Design review of an antibody Fv against a DUF1330 protein

The target was a DUF1330 domain-containing protein from Actinomycetes, possibly a single domain of the full protein. The site was mostly helical, with acidic residues beside a nonpolar patch.

Target sequence: MSAYMVIDIHPTDAEAMAEYAAGALPILERFGGRVVAFDPRPVPLEGEWSPTQVIIVEFADKDAVRAYLDSSDYRPWKAIRQSASLGRSVAVDGVPA

Starting Fv, heavy and light variable domains: VH: QVQLVQSGAEVKKPGESVKVSCKASGYTFTSSAIHWVRQAPGQGLEWMGWIFAKTGVTQYNEKFKGRVTITADKSTSTAYMELSSLRSEDTAVYYCARGPTSFRYWGQGTTVTVSS VL: DIQMTQSPSSLSASVGDRVTITCKASQNISSNLAWYQQKPGKAPKLLISSASKLQSGVPSRFSGSGSGTDFTLTISSLQPEDFATYFCQQLYNPPYTFGQGTKVEIK

Predicted structure:
């Protein structure tokens, strides 16, 4: 059973976000993360939600998501992302196979 | 065009400190990390740490923890690396470098010689 | 720390030769590897990023391959300007360590 981190992010500094992506992706991979969706033009379907960019990352479980986000390796990259974007995220459980 | 220009050569005695500057131009200084790498004579390259100028966030190679301080001055687009309690084995060329995925841009290097 | 071991430490070759340099990581680094060229008295120059991505302005005779722990830099037909020292670097986990270098000399 997988978990999915769903990320709603609006970049405000493209060069900083490129730096973040280069540094953070290896860390994400070490914690077992796999990007399964990356959409800079999501289609609003219903409600008052019009995100700029949505990313979905698969992990083994929610504990793996927390381990990644709380890791000392990720911490400096988190600061860069927060300085260069506006966003929010949640982790959800996938359905059993 | 991206350019990193470092301060001139330094001669120091053991126990002293050295501060090397790296002035950046041709890109948005606050949107990129500056790394520091050194190379002792006839030796390989050794990563020392990095700073992200916008936030002041740093990460250091633990080998140098307690002796290295990396800082940035946003108003002058200049990064600094200070190494304290110098030893003869700190004799090296010190480079600053940047790039989003790999070190595409390098300073010209600053030779630091530590001798009694 | 992730150790990067290059082979050979030096080699002698003639213009036109095919040259192969290997780099082994002490653990899986996926494709997070860069190759640099360094000439005496100069800063390193980036040739290859992400194990195989040739940098703009770098001649196509340079190529990189590998993933995981075993990586190769190949120069298909050595030119006079290619006599230099070559370094690999992992960018997977800090400290971002380099290999010890491979010196390519004129035979």
């Amino acid at each position: 059973m997988s978990a999915y981190m769903v990320i709603d992010i609006h970049p405000t500094d493209a060069e900083a976000m490129a730096e973040y992506a280069a540094g953070a992706l290896p860390i994400l991979e070490r914690f077992g993360g796999r990007v399964v969706a990356f959409d800079p033009r999501p289609v609003p379907l219903e409600g008052e939600w019009s995100p700029t960019q949505v990313i979905i990352v698969e992990f083994a479980d929610k504990d793996a998501v927390r381990a990644y986000l709380d890791s000392s390796d990720y911490r400096p990259w988190k600061a860069i992302r927060q300085s260069a974007s506006l966003g929010r995220s949640v982790a959800v459980d996938g359905v059993p196979a | 065009q991206v350019q990193l220009v470092q301060s001139g050569a330094e001669v120091k005695k053991p126990g002293e400190s050295v501060k090397v500057s790296c002035k950046a131009s041709g890109y948005t200084f606050t949107s990129s990390a500056i790394h520091w790498v050194r190379q002792a004579p006839g030796q390989g390259l050794e990563w020392m740490g990095w700073i992200f100028a916008k936030t002041g966030v740093t990460q250091y190679n633990e080998k140098f923890k307690g002796r290295v301080t990396i800082t940035a001055d946003k108003s002058t687009s200049t990064a600094y690396m200070e190494l304290s309690s110098l030893r003869s084995e700190d004799t090296a060329v010190y480079y600053c470098a940047r790039g989003p995925t790999s070190f595409r841009y390098w300073g010209q290097g600053t030779t630091v010689t530590v001798s009694s | 720390d992730i150790q990067m071991t290059q082979s050979p430490s030096s080699l002698s070759a003639s213009v036109g030769d095919r040259v192969t340099i290997t780099c082994k990581a002490s653990q899986n680094i996926s494709s997070n590897l860069a190759w640099y060229q360094q000439k005496p008295g100069k800063a390193p120059k980036l040739l290859i990023s992400s194990a195989s991505k040739l940098q703009s302005g770098v001649p196509s005779r340079f190529s990189g391959s590998g993933s995981g722990t075993d990586f190769t830099l190949t120069i298909s037909s050595l030119q006079p300007e290619d006599f230099a020292t070559y370094f690999c670097q992992q960018l997977y986990n800090p400290p971002y360590t380099f290999g010890q270098g491979t010196k390519v000399e004129i035979k």

Residues are numbered sequentially along each chain, not by an antibody scheme. All structures and effects on binding here are a model's plausible guesses, and none was measured. Each design was compared with the parent, the best design up to that point.

The first design was heavy S31G + F52L. The serine had hydrogen-bonded to target D13 and lain against E15 and A16, while the phenylalanine had rested on target A16 and I80. The prediction flagged a large loss of affinity. The Fv had no reliable placement, perhaps for want of the hydroxyl, the ring or both.

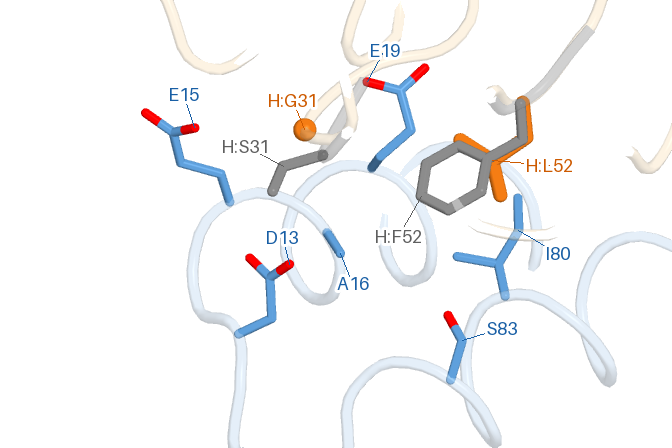
Heavy S31G + F52L laid onto the parent's pose near target D13, E15, A16 and I80, with old side chains gray, new ones orange and target residues blue. The close-ups each come from a single predicted structure, whose polar contacts are dashed; the description keeps to bonds found in a majority of the models.

Light N32H changed a CDR-L1 asparagine that had leaned on target P26. This design was predicted to bind far better and became the parent. The histidine covered target L25, P26 and E29 and hydrogen-bonded to E29, as light S30 now did too. A ring that can both pack and donate a hydrogen bond probably suited this partly nonpolar, partly acidic spot.

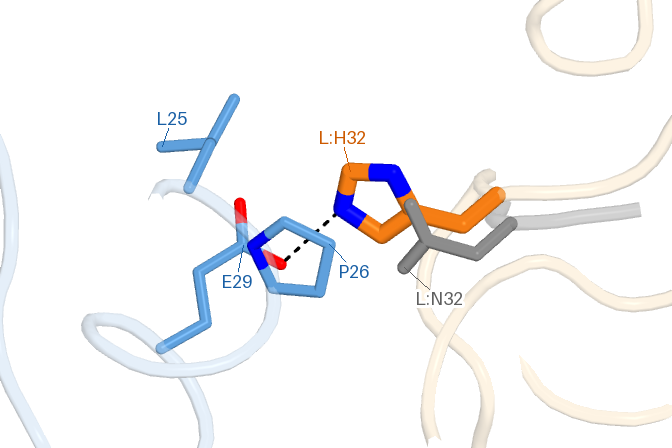
Light N32H beside target L25, P26 and E29.

Heavy S31R + K54S replaced two partners of target D13: the hydrogen-bonding serine, and a lysine that had formed a salt bridge with it and bonded to the backbone of target S83. Predicted binding fell sharply. No dependable pose emerged, and either crowding by the arginine or loss of the salt bridge could have been responsible.

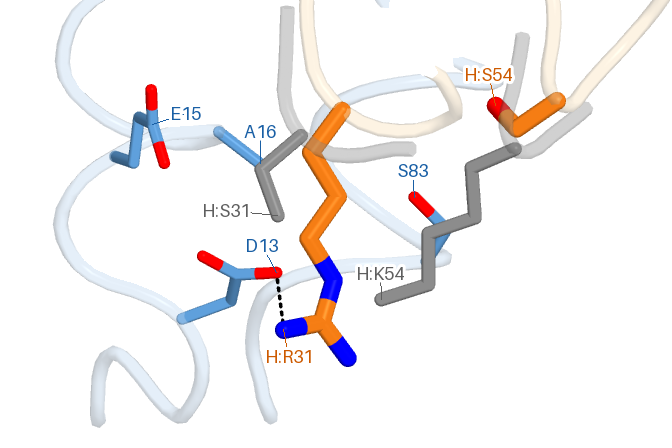
Heavy S31R + K54S with target D13, E15, A16 and S83.

Heavy W50L altered the CDR-H2 tryptophan that had lain across target P76, W77 and I80. Computed affinity showed a steep decline from the parent. The leucine kept no consistent contact, suggesting that this nonpolar patch needed the breadth and reach of the indole.

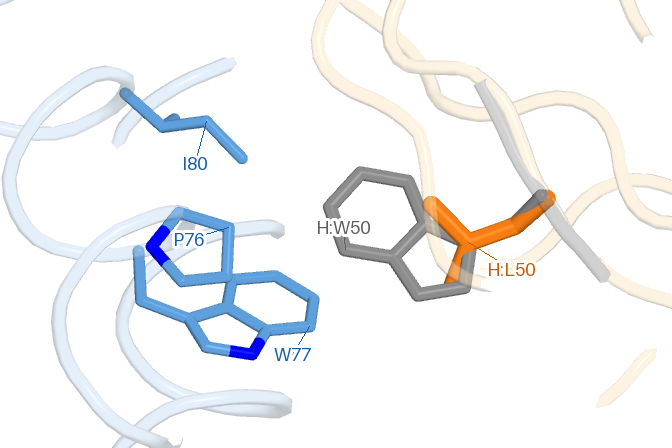
Heavy W50L facing target P76, W77 and I80.

Heavy S31R was then tried alone, at the serine beside target D13, E15 and A16. Introducing it lowered predicted binding greatly. The pose was again uncertain, so this mutation was harmful even with heavy K54 intact. Despite the acidic neighbors, the position apparently had room only for something small.

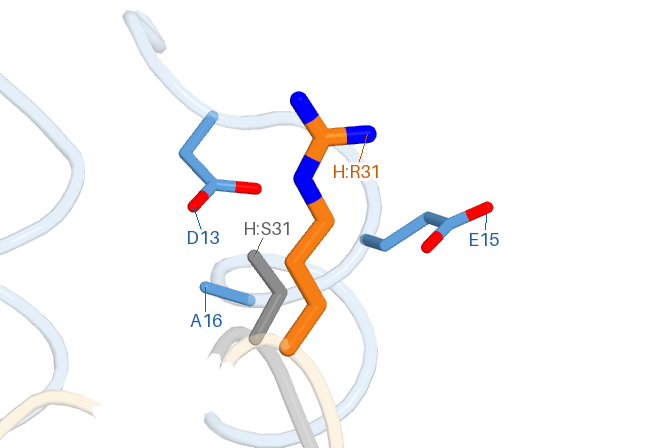
Heavy S31R near target D13, E15 and A16.

In heavy T28E + R98V, the threonine had only grazed target E15 in the parent, and the arginine had made no lasting target contact. The design was predicted to be an inferior binder. Neither new residue engaged further, and the hydrogen bond to target E19 passed from heavy S32 to the backbone of heavy A33. Repulsion from target E15 or a shift at the base of CDR-H3 could have contributed.

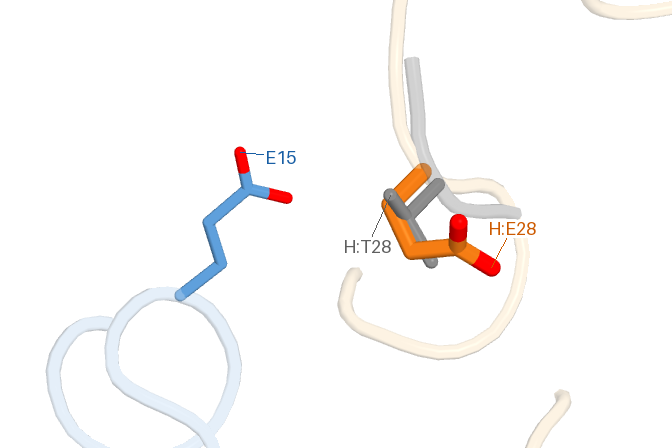
Heavy T28E next to target E15.

Heavy A33L + T101Y enlarged residues that had just brushed target E19 and A22, respectively. The model flagged an affinity gain, and both mutations were carried forward. The leucine packed against target E19 and W77 and bonded to E19 through its backbone, while the tyrosine settled on A22. Both plausibly filled spare space, though their contributions could not be separated.

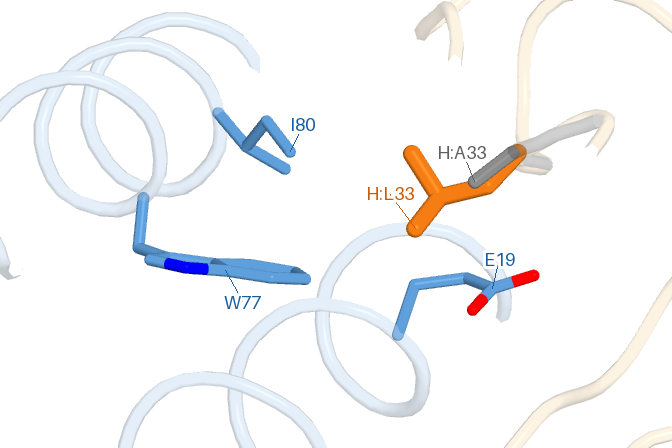
Heavy A33L among target E19, W77 and I80.

Heavy S32D + G99R changed a serine that had hydrogen-bonded to target E19 and a glycine at the edge of the same residue. Against the target, the design was predicted to perform far worse than the parent. It found no convincing pose. The aspartate may have repelled target E19, or the arginine may not have fitted where glycine had.

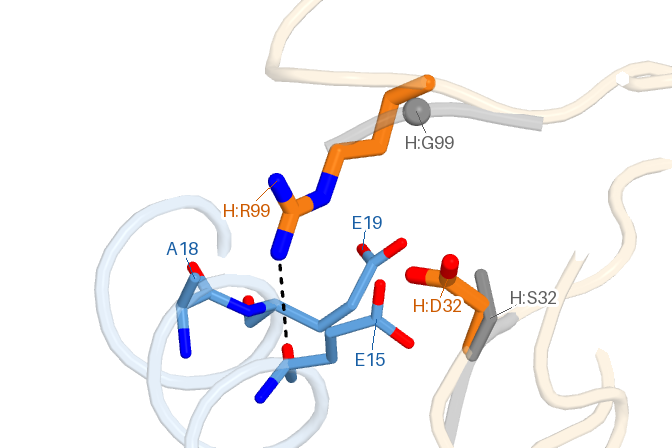
Heavy S32D + G99R around target E15, A18 and E19.

Heavy L33S + light L91R replaced the leucine on target E19 and W77 and another that had skimmed target P26. Modelled binding dropped a long way. The serine hydrogen-bonded to E19 but did not reach W77, the arginine still only skimmed P26, and heavy P100 came off target A18. Lost nonpolar packing or a poorly accommodated charge could explain the drop.

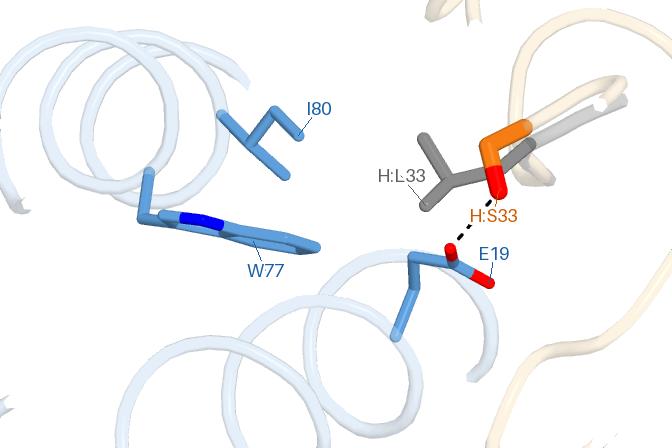
Heavy L33S with target E19, W77 and I80.

Light Y92W changed a CDR-L3 tyrosine that had rested on target P26 and R30 and bonded to R30 through its backbone. Predicted affinity showed no real departure from the parent, which was retained. The tryptophan kept those contacts and extended to target E29, so either ring seemed adequate.

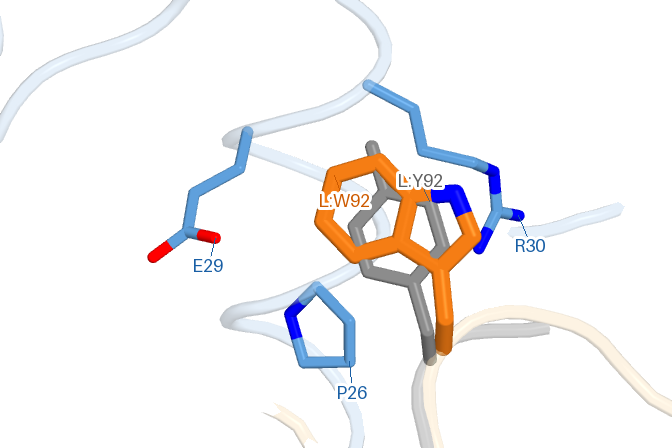
Light Y92W against target P26, E29 and R30.

Heavy Y101R + light Y92W exchanged the tyrosine on target A22 along with the one on target P26 and R30. The pair left predicted binding essentially intact and was not adopted. The arginine packed on A22 and bonded to its backbone, the tryptophan again reached E29, and heavy P100 lost target A18. A long side chain could apparently stand in for the ring at heavy 101.

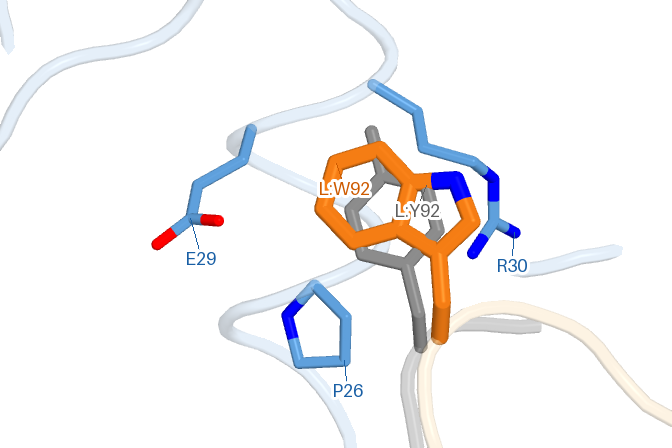
Light Y92W, from the paired design, over target P26, E29 and R30.

Heavy P100E + light Y96Q replaced a proline lying on target A18 and E19 and a tyrosine at the fringe of target W77. This was predicted to make a much inferior binder. The glutamate kept the proline's contacts, while the glutamine lost touch with the target. An acid beside target E19 was a plausible cause, but the tyrosine may also have supported the neighboring loops.

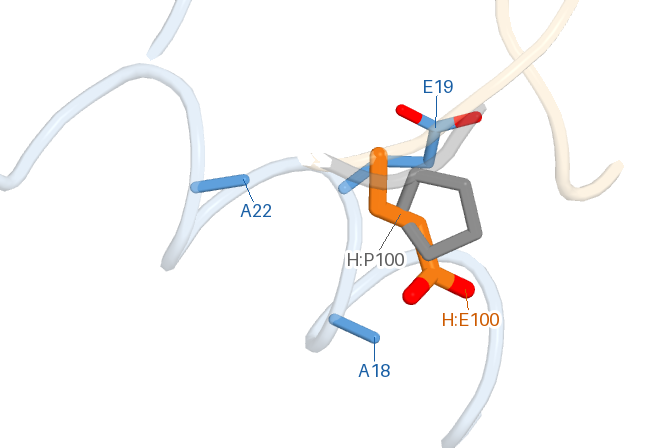
Heavy P100E by target A18, E19 and A22.

Light Y92W + N93S changed the tyrosine on target P26 and R30 and the adjacent asparagine, which had packed on R30 and hydrogen-bonded to it. The prediction indicated little change in affinity, and the parent stood. The tryptophan behaved as before, and the serine touched R30 without the hydrogen bond, which therefore looked dispensable.

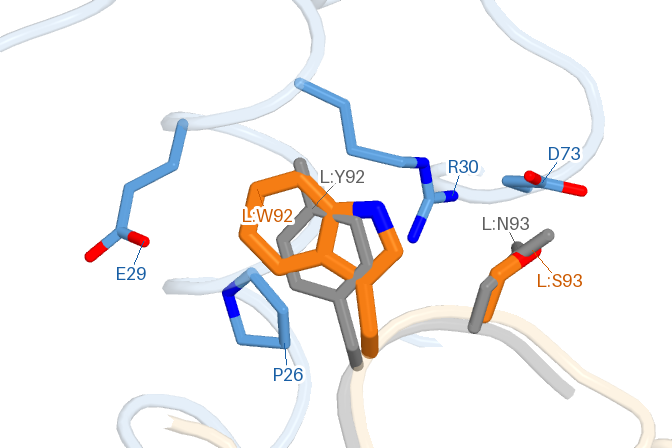
Light Y92W + N93S near target P26, E29, R30 and D73.

Heavy T55I + light Y92W paired the same tyrosine mutation, over target P26 and R30, with a change to a CDR-H2 threonine that had hardly met target S83. The design was predicted to outperform the parent and replaced it. The isoleucine packed on target A79 and S83, and the tryptophan added E29. Since light Y92W alone had been neutral, the gain probably came from the isoleucine extending nonpolar cover along the helix.

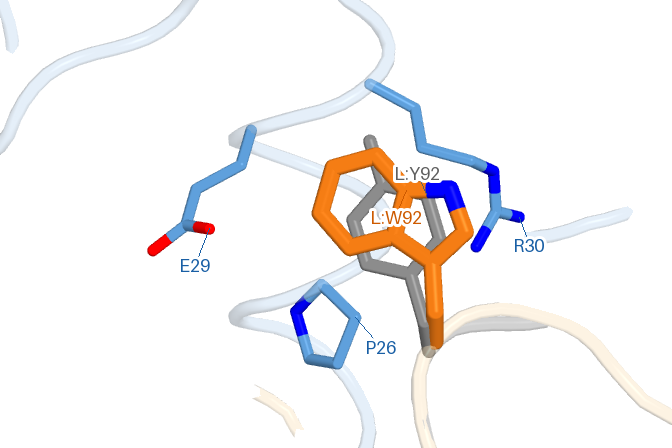
Light Y92W, from the design with heavy T55I, beside target P26, E29 and R30.

Heavy P100R revisited the proline on target A18 and E19. Predicted binding stayed about level, so the proline remained. The arginine additionally reached target A22, and heavy S31 regained packing on target A16, but backbone hydrogen bonds from heavy S31 to A16 and heavy L33 to E19 disappeared. These changes may have cancelled out.

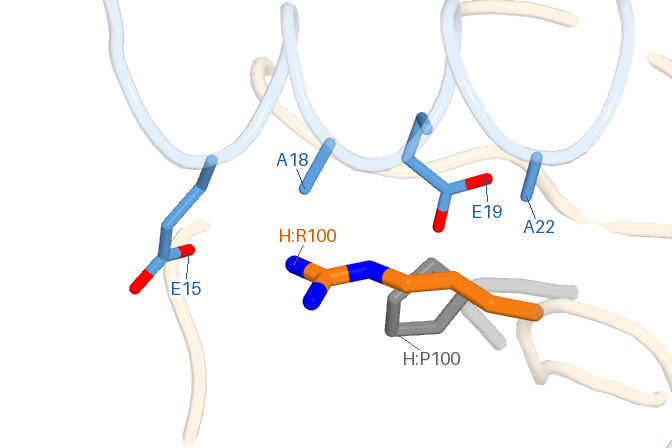
Heavy P100R with target E15, A18, E19 and A22.

Light L91F altered the leucine that had skimmed target P26. Computed affinity matched the parent's closely, and the mutation was left out. The phenylalanine engaged P26 no better, suggesting that extra bulk here added little to the interface.

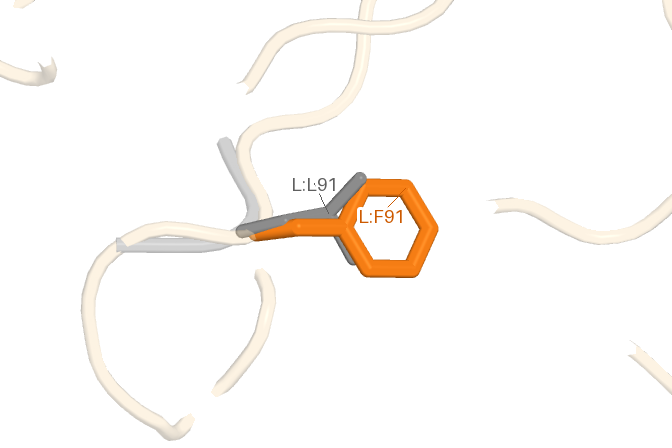
Light L91F, with no target residue close enough to be drawn.

Heavy P100R + light N93S replaced the proline on target A18 and E19 and the asparagine bonded to target R30. The design was predicted to be on par with the parent, which was kept. The arginine again reached target A22, while the serine only grazed target R30 and D73. Both positions appeared to tolerate some change.

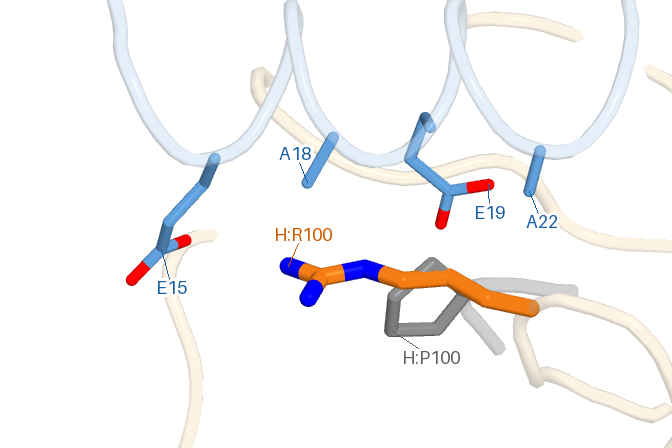
Heavy P100R, from the paired design, near target E15, A18, E19 and A22.

The best design overall carried heavy A33L + T55I + T101Y and light N32H + Y92W. It had a confidently modelled interface and was predicted to bind far better than the starting Fv.

Final sequence: VH: QVQLVQSGAEVKKPGESVKVSCKASGYTFTSSLIHWVRQAPGQGLEWMGWIFAKIGVTQYNEKFKGRVTITADKSTSTAYMELSSLRSEDTAVYYCARGPYSFRYWGQGTTVTVSS VL: DIQMTQSPSSLSASVGDRVTITCKASQNISSHLAWYQQKPGKAPKLLISSASKLQSGVPSRFSGSGSGTDFTLTISSLQPEDFATYFCQQLWNPPYTFGQGTKVEIK

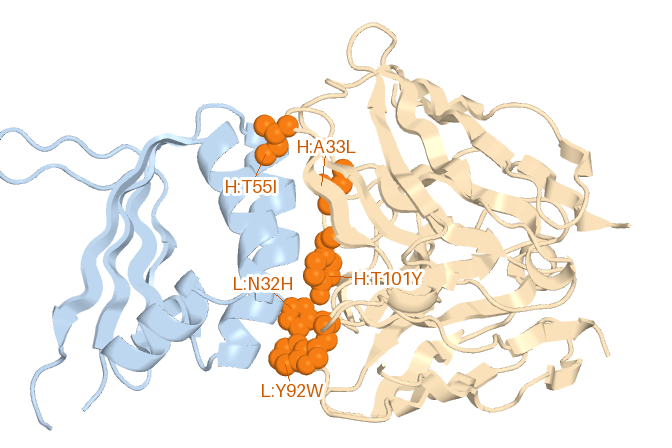
The whole final complex, with the target pale blue, the binder pale orange and side chains that differ from the start as orange spheres.

The predictions favored nonpolar cover on the target helix from P76 to S83: a broad ring at heavy 50, with aliphatic residues at heavy 33 and probably 55. On target L25, P26 and E29, they favored histidine at light 32, able to both pack and hydrogen-bond. Around target D13 to E19, the best design kept small hydroxyl residues at heavy 31 and 32, phenylalanine at heavy 52 and lysine at heavy 54, although only position 31 was tested alone. Heavy 100 and 101 accepted arginine, light 91 phenylalanine, light 92 either tyrosine or tryptophan, and light 93 serine.

The clearest things to avoid were shrinking heavy W50 and placing arginine at heavy 31. The predictions also disfavored every design that put an acid near target E15 or E19, though each of those carried a second mutation.